The starting design was a 65-residue minibinder whose three helices lay against dihydroneopterin aldolase from Bacteroidota, an enzyme of folate biosynthesis.

Target sequence: MLTVHLKAIRCIAHHGIFTEEKILGNEYEVDIYIQCTTKTGIIQHLSETIDYATVYQLLQERMKKPTPLLETIASDFSYMILQHFPLANSIRFSIHKMHPPIEGLVGQVGVIFELDRSQLNH

Starting binder sequence: MNEEEFETWRRLRKQFQKYKRKLRAGILTEEDRKELRKIFRGFYKLQGKDSDKELDEDLEEYLNS

The predicted pose of the binder on its target:
């Protein structure tokens, strides 16, 4: 069992429902964990694992599309990853808004979405 | 974005907070609006945008939100 992860990815994007966020953007932190089935023995070839450079490229493309809800990003990205990588059994996707424009709030807000391959066939 | 562009974004956001506070308090001046427009231009450059029309529309939308 192998888990490929991309951790503490920072980017600026224009998600959210507040005018400030849509116009100026916000800083996001993303963590991605993809569990995949591996053959017995030493993993030696890219075709035997999940290419994290491709995962990052897909994330960059997704974050360019302004989206009102982080839940939507987390869920539709997770479905796309499992569809794109047949070796992937499950994904845990975390996204945090680093500077929430919520009066009085000191901290970050975000969502975590988990998806298993068994959920794709219904 | 590279590290330099992230630092620029954070600096612009920090400057923006001053004018956000003035707007909420009802004390935003015409001079303040001109400085806010320069800050919006800075954000636009980080996005690769250079349209004056779009910038002025966005600024008006923000000021009326």

Helix 1 of the binder stretched from the target's strand residues Arg10 to Ile12, past target His99, to salt bridges with target Glu20 and Glu103. Helix 2 covered target Ile23 and Leu24, and helix 3 rested on target Thr19 and Ile23. All structures and binding changes were predicted computationally, and none was measured. Each mutant was made from, and compared with, the best design so far, termed the reference. Residues belong to the binder unless assigned to the target.

With phenylalanine 6 to alanine and arginine 13 to serine, both in helix 1, predicted binding came out weaker than for the starting design. Phe6 had covered target Arg10, Cys11 and Ile12, and Arg13 had leaned on target His99. Ala6 only grazed the target, Ser13 made no lasting contact, and binder Arg10 lost its salt bridge to target Glu27. The shorter side chains probably left too much surface uncovered, although their effects could not be separated.

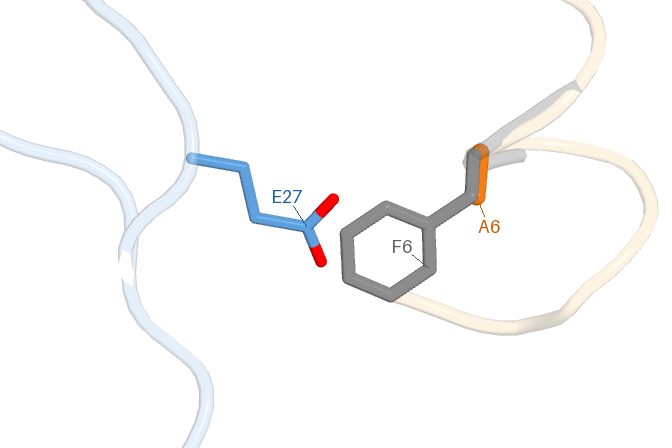
Phenylalanine 6 to alanine near target Glu27, with the old binder overlaid on the new pose (old side chain gray, new one orange, target residues blue). The close-ups each come from a single predicted structure, whose polar contacts are dashed; some don't hold up in repeat predictions, and the text doesn't count them.

Benchmarked against the reference, the glutamine 47 to threonine mutant ranked about equally for predicted binding. Gln47, in helix 2, had touched target His14 and hydrogen-bonded to the backbone of target Ile23, whereas Thr47 merely brushed target Ile12 and His14. Either the glutamine contributed little, or a new salt bridge between Glu3 and target Arg10 compensated.

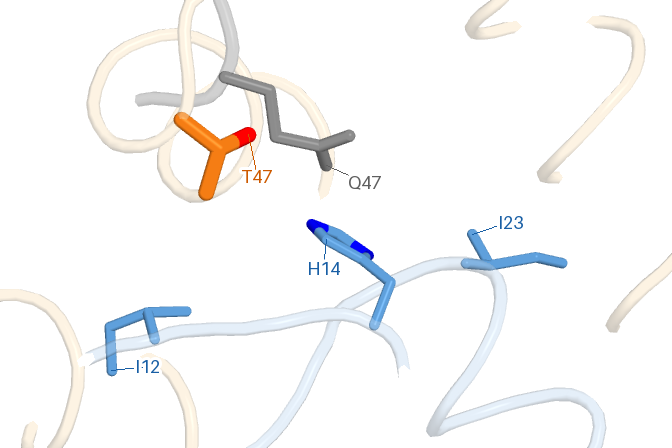
Glutamine 47 to threonine, with target Ile12, His14 and Ile23.

Versus the reference, the aspartate 58 to serine mutant was predicted to bind about equally well. Both small side chains sat against target Ile23 from helix 3, suggesting that this contact did not require a negative charge.

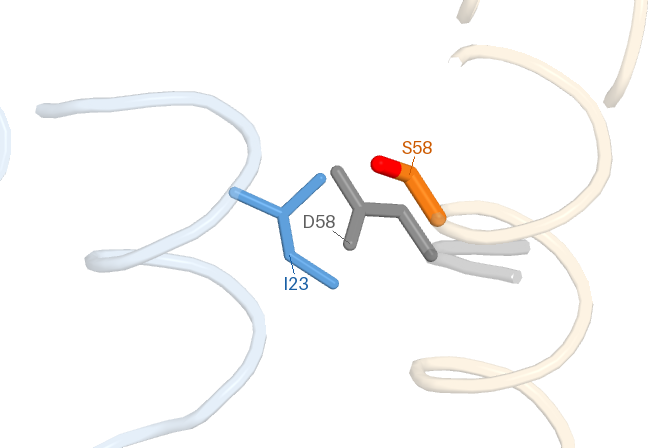
Aspartate 58 to serine, beside target Ile23.

With tyrosine 62 to glutamate, in helix 3, computed binding was weaker than for the reference. Tyr62 had rested on target Thr19, while Glu62 brought a negative charge close to target Glu20. Repulsion between the carboxylates was a likely cause, though the salt bridge from Arg24 to target Glu103 also disappeared.

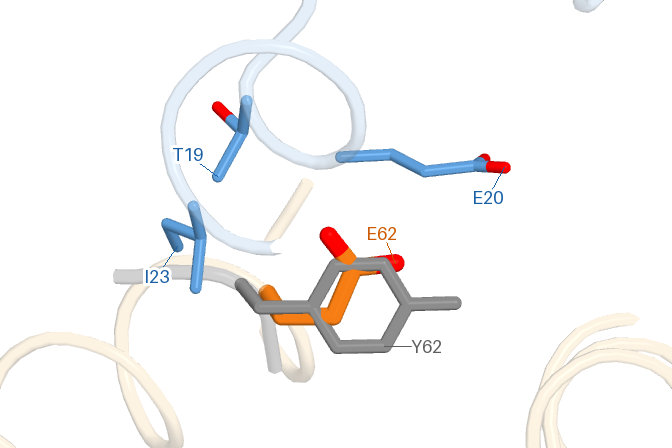
Tyrosine 62 to glutamate, with target Thr19, Glu20 and Ile23.

Compared with the reference, the glutamine 47 to tyrosine mutant ranked higher for predicted binding. Tyr47 kept the contact with target His14, added target Ile12 and Leu24, and hydrogen-bonded to the target backbone at Leu24 instead of Ile23. Trp9 lost its own bond to that Leu24 backbone, and Arg13 gained a salt bridge to target Glu20. The aromatic ring appeared to fill space that neither glutamine nor threonine could. This mutant became the reference.

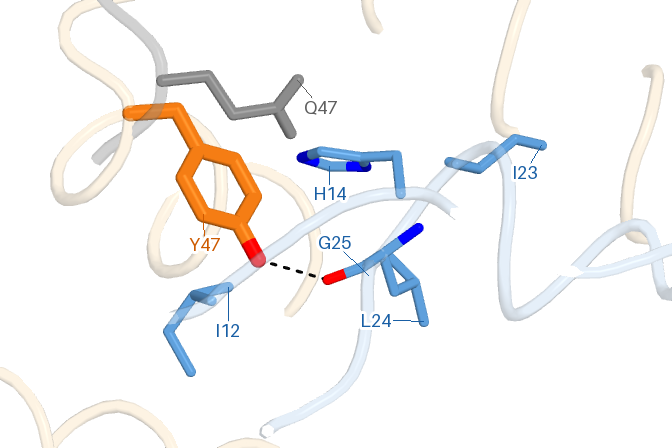
Glutamine 47 to tyrosine, among target Ile12, His14, Ile23, Leu24 and Gly25.

The aspartate 58 to phenylalanine mutant was predicted to bind far worse than the new reference. Phe58 met target Ile23 just as Asp58 had, so the contacts did not explain the drop. Since serine had been tolerated, the ring may have been too bulky for this site.

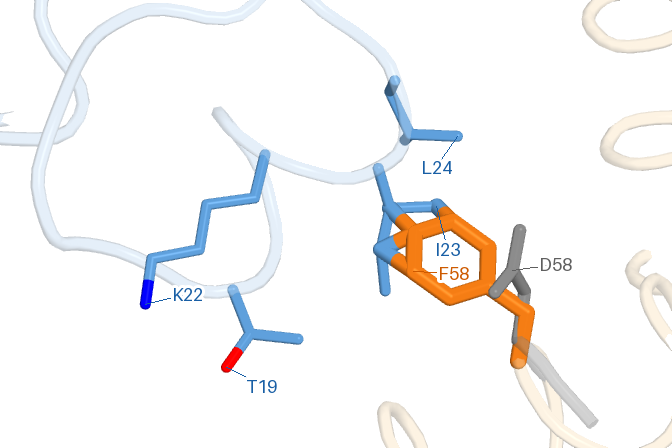
Aspartate 58 to phenylalanine, with target Thr19, Lys22, Ile23 and Leu24.

With phenylalanine 6 to leucine and aspartate 58 to threonine, modelled binding came out weaker than for the reference. Phe6 had spanned target Arg10, Cys11, Ile12 and Glu27, of which Leu6 retained only Ile12. Thr58 stayed against target Ile23. Reduced coverage of the target's strands was a plausible cause, but a cost from the branched threonine could not be excluded.

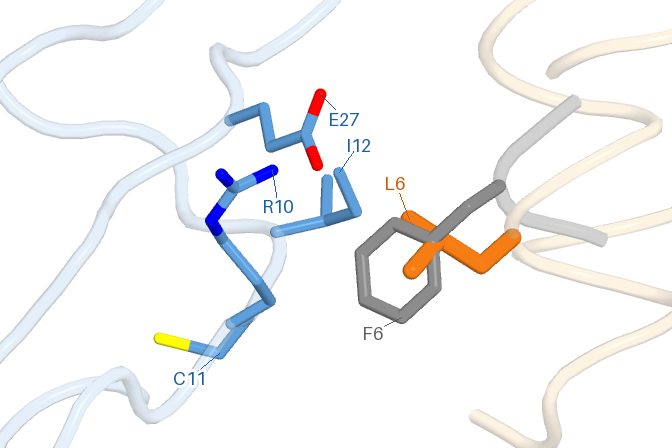
Phenylalanine 6 to leucine, with target Arg10, Cys11, Ile12 and Glu27.

Benchmarked against the reference, the mutant combining phenylalanine 6 to methionine with glutamate 61 to leucine ranked higher for predicted binding. Met6 preserved the strand contacts of Phe6, and Leu61, in helix 3, touched target Thr19 and Ile23 as Glu61 had. Trp9 regained its hydrogen bond to the backbone of target Leu24. Flexible methionine may have fitted the strands more closely, and leucine may have suited its largely nonpolar neighbours better than a carboxylate. Neither replacement could be credited alone, and both were carried forward.

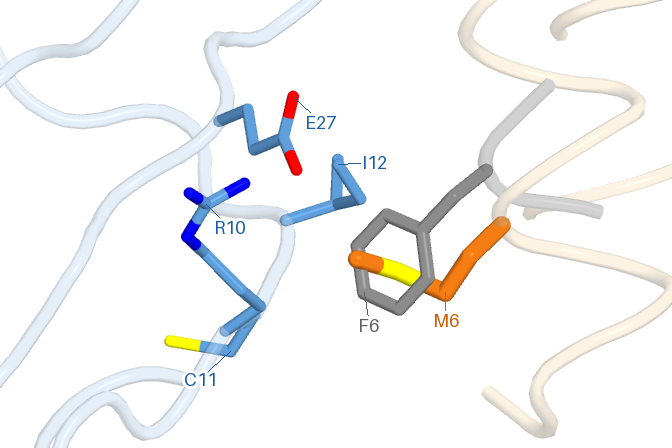
Phenylalanine 6 to methionine, with target Arg10, Cys11, Ile12 and Glu27.

Versus this reference, the lysine 20 to phenylalanine mutant was expected to bind far worse. Lys20, in helix 1, had both lain against target Glu20 and formed a salt bridge with it. The ring kept the contact but could not pair with the charge, which probably accounted for the large loss.

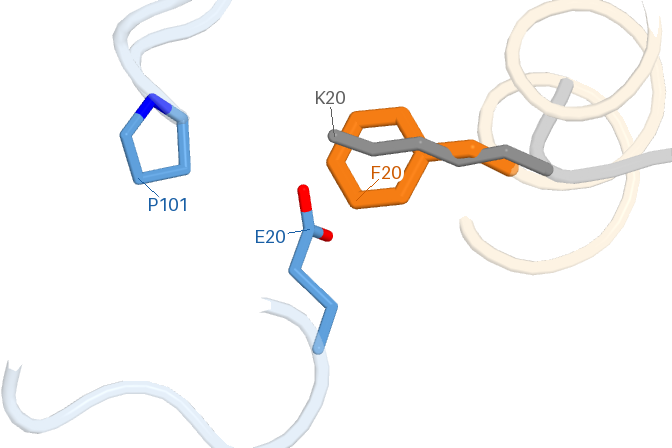
Lysine 20 to phenylalanine, with target Glu20 and Pro101.

With arginine 24 to histidine and aspartate 58 to leucine, predicted binding fell below that of the reference. Arg24 had reached from helix 1 to a salt bridge with target Glu103, whereas the shorter, mostly neutral His24 found no stable partner. Leu58 extended its contacts from target Ile23 to target Glu20 and Leu24, but Arg13 let go of target His99. The added packing apparently failed to offset losses along that target loop, or was itself unfavorable.

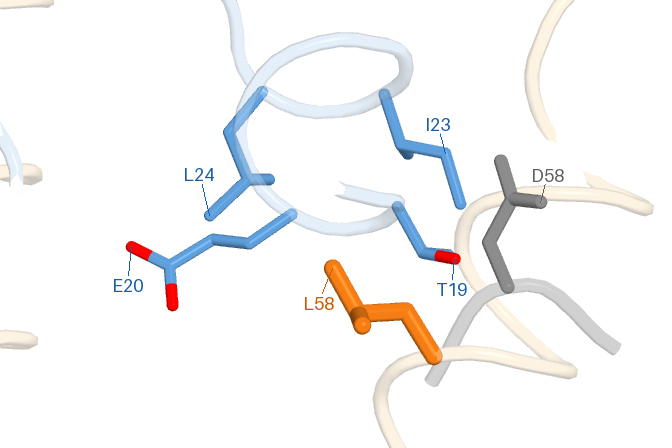
Aspartate 58 to leucine, with target Thr19, Glu20, Ile23 and Leu24.

Set against the reference, the mutant carrying tryptophan 9 to glutamine and aspartate 58 to methionine ranked far lower for computed binding. Trp9, in helix 1, had contacted target Ile12, Asn26, Glu27 and His99. Gln9 kept only the contact with target Ile12 and the hydrogen bond to the backbone of target Leu24. Met58 remained on target Ile23, but Leu61 lost that residue and Ser65 left target Thr19. Both removal of the broad indole ring and extra bulk at position 58 may have contributed.

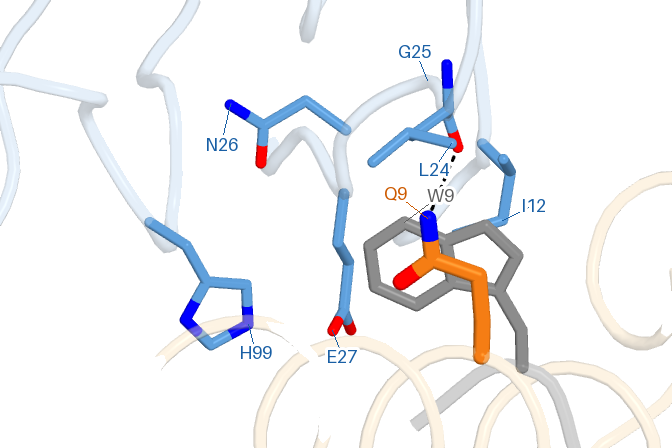
Tryptophan 9 to glutamine, among target Ile12, Leu24, Gly25, Asn26, Glu27 and His99.

The mutant with phenylalanine 16 to leucine and phenylalanine 40 to tyrosine was predicted to bind far worse than the reference. Phe16, in helix 1, had covered target Glu20 and Leu24, but Leu16 scarcely reached the latter. In helix 2, Tyr40 held target Leu24 but lost the contact Phe40 had made with target Ile23. A smaller side chain, an added hydroxyl, or both probably disturbed the fit around this hydrophobic patch.

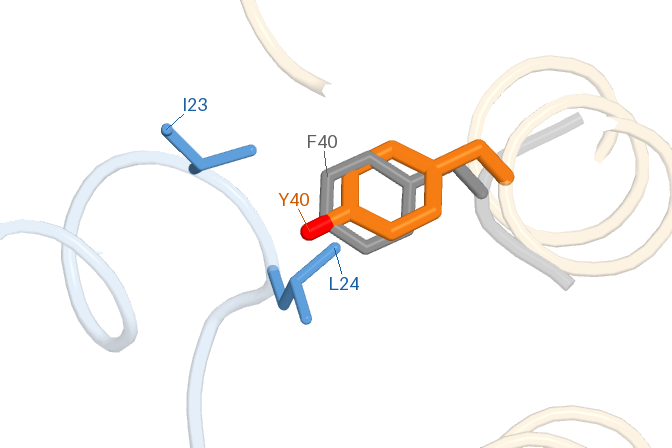
Phenylalanine 40 to tyrosine, with target Ile23 and Leu24.

With tryptophan 9 to histidine and arginine 13 to tyrosine, modelled binding came out about equal to that of the reference. His9 retained target Ile12 and Asn26 and the backbone bond to target Leu24, but no longer reached target Glu27 or His99. Tyr13 exchanged the arginine's salt bridge to target Glu20 for a hydrogen bond, and touched target His99 without bonding to its backbone. The replacements could have been individually neutral or could have cancelled.

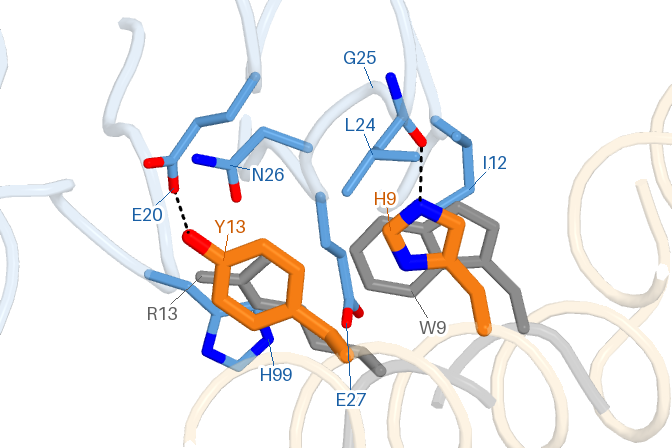
Tryptophan 9 to histidine and arginine 13 to tyrosine, with target residues including Ile12, Glu20, Leu24, Asn26 and His99.

Benchmarked against the reference, the tyrosine 62 to tryptophan mutant ranked about equally for predicted binding. Tyr62 only skimmed target Thr19, Glu20 and Ile23 in this background. Trp62 settled against target Glu20, while Arg13 lost its packing against target His99. This peripheral position seemed to accept either aromatic ring more readily than glutamate.

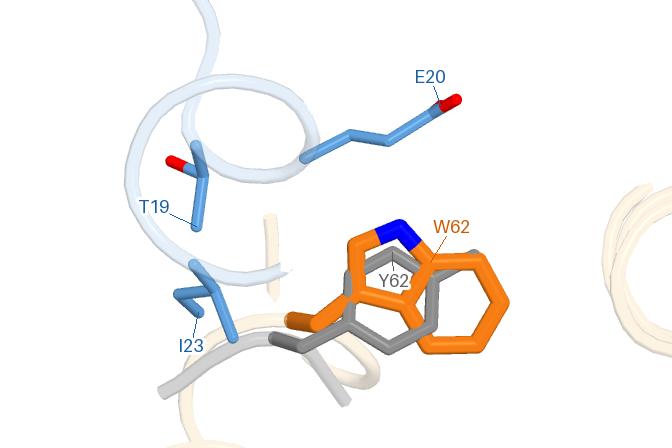
Tyrosine 62 to tryptophan, with target Thr19, Glu20 and Ile23.

Versus the reference, the mutant with arginine 13 to tyrosine alone was predicted to bind better. Tyr13 hydrogen-bonded to target Glu20 in place of the salt bridge, and kept both the packing and the backbone hydrogen bond at target His99. Binder Arg10 and Arg24 also gained packing against target Glu27 and Glu103, respectively. The rigid ring may have linked the target's helix and loop more effectively than flexible arginine. The result implied that His9 had offset this benefit in the earlier double mutant. Tyr13 was carried forward.

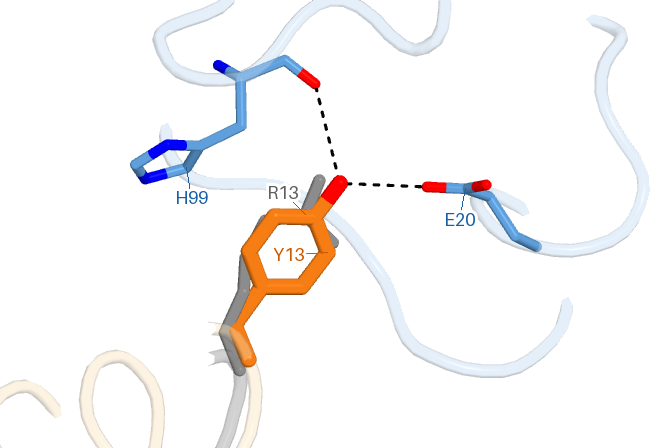
Arginine 13 to tyrosine, with target Glu20 and His99.

With tyrosine 13 to proline, computed binding came out far weaker than for the updated reference. Contacts with target Glu20 and His99 gave way to packing against target Pro101, and the whole binder shifted, pulling Met1 and Met6 off target Ile12. Proline lacks both the tyrosine hydroxyl and a backbone amide hydrogen, so it probably distorted helix 1 as well as removing hydrogen bonds.

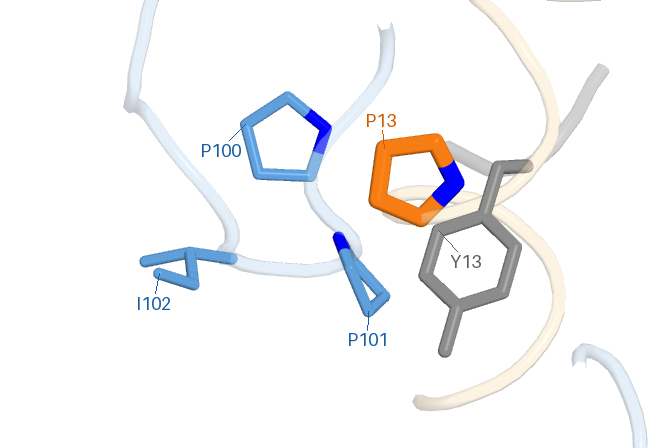
Tyrosine 13 to proline, with target Pro100, Pro101 and Ile102 and the old binder overlaid on the new pose.

Compared with the reference, the mutant combining arginine 24 to alanine with phenylalanine 43 to tyrosine ranked lower for predicted binding. Ala24 lost the arginine's packing and salt bridge with target Glu103. Tyr43, in helix 2, met target Leu24 as Phe43 had, and Tyr13 lost its hydrogen bond to target Glu20. The missing charge pair was a plausible cause, as with His24, but neither mutant isolated it, and a hydroxyl near leucine might also have been costly.

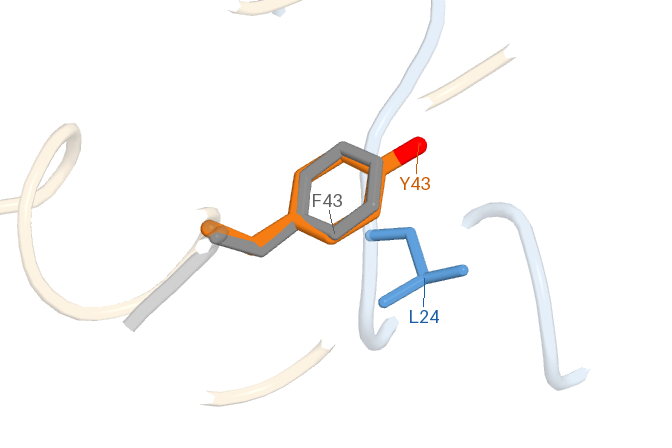
Phenylalanine 43 to tyrosine, beside target Leu24.

The serine 65 to alanine mutant was expected to bind about as well as the reference and was not retained. Both residues touched target Thr19 from the binder's C-terminus, suggesting that the hydroxyl mattered little.

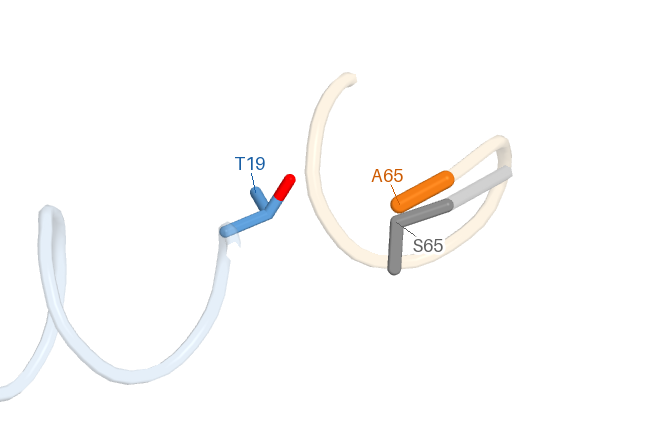
Serine 65 to alanine, beside target Thr19.

The best design overall combined phenylalanine 6 to methionine, arginine 13 to tyrosine, glutamine 47 to tyrosine and glutamate 61 to leucine. It ranked far above the starting design for predicted binding, and its interface was modelled with confidence.

Final binder sequence: MNEEEMETWRRLYKQFQKYKRKLRAGILTEEDRKELRKIFRGFYKLYGKDSDKELDEDLELYLNS

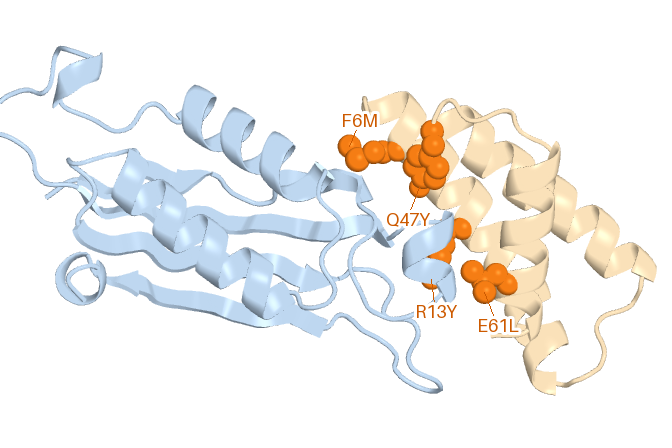
The whole final complex, with the target in pale blue, the binder in pale orange and the side chains that differ from the start as orange spheres.

Taken together, the predictions favored a binder that surrounded target Ile12, Ile23 and Leu24 with aromatic and nonpolar side chains. The clearest gains came from tyrosines that combined packing with hydrogen bonding, at position 47 against target Ile12, His14 and Leu24, and at position 13 between target Glu20 and His99. Tryptophan at 9, phenylalanines at 16, 40 and 43, methionine at 6 and leucine at 61 completed the preferred surface, although the evidence for these came from paired replacements. Around this core, the predictions favored positive charges facing the target's acids, namely Lys20 at target Glu20 and, less certainly, Arg24 at target Glu103.

Small residues suited positions 58 (aspartate or serine) and 65 (serine or alanine), and position 62 accepted tyrosine or tryptophan. The predictions disfavored a bulky ring at 58, a negative charge at 62, an uncharged ring in place of Lys20, and proline at 13. The double mutants also argued against trimming the large side chains through which helix 1 covered the target.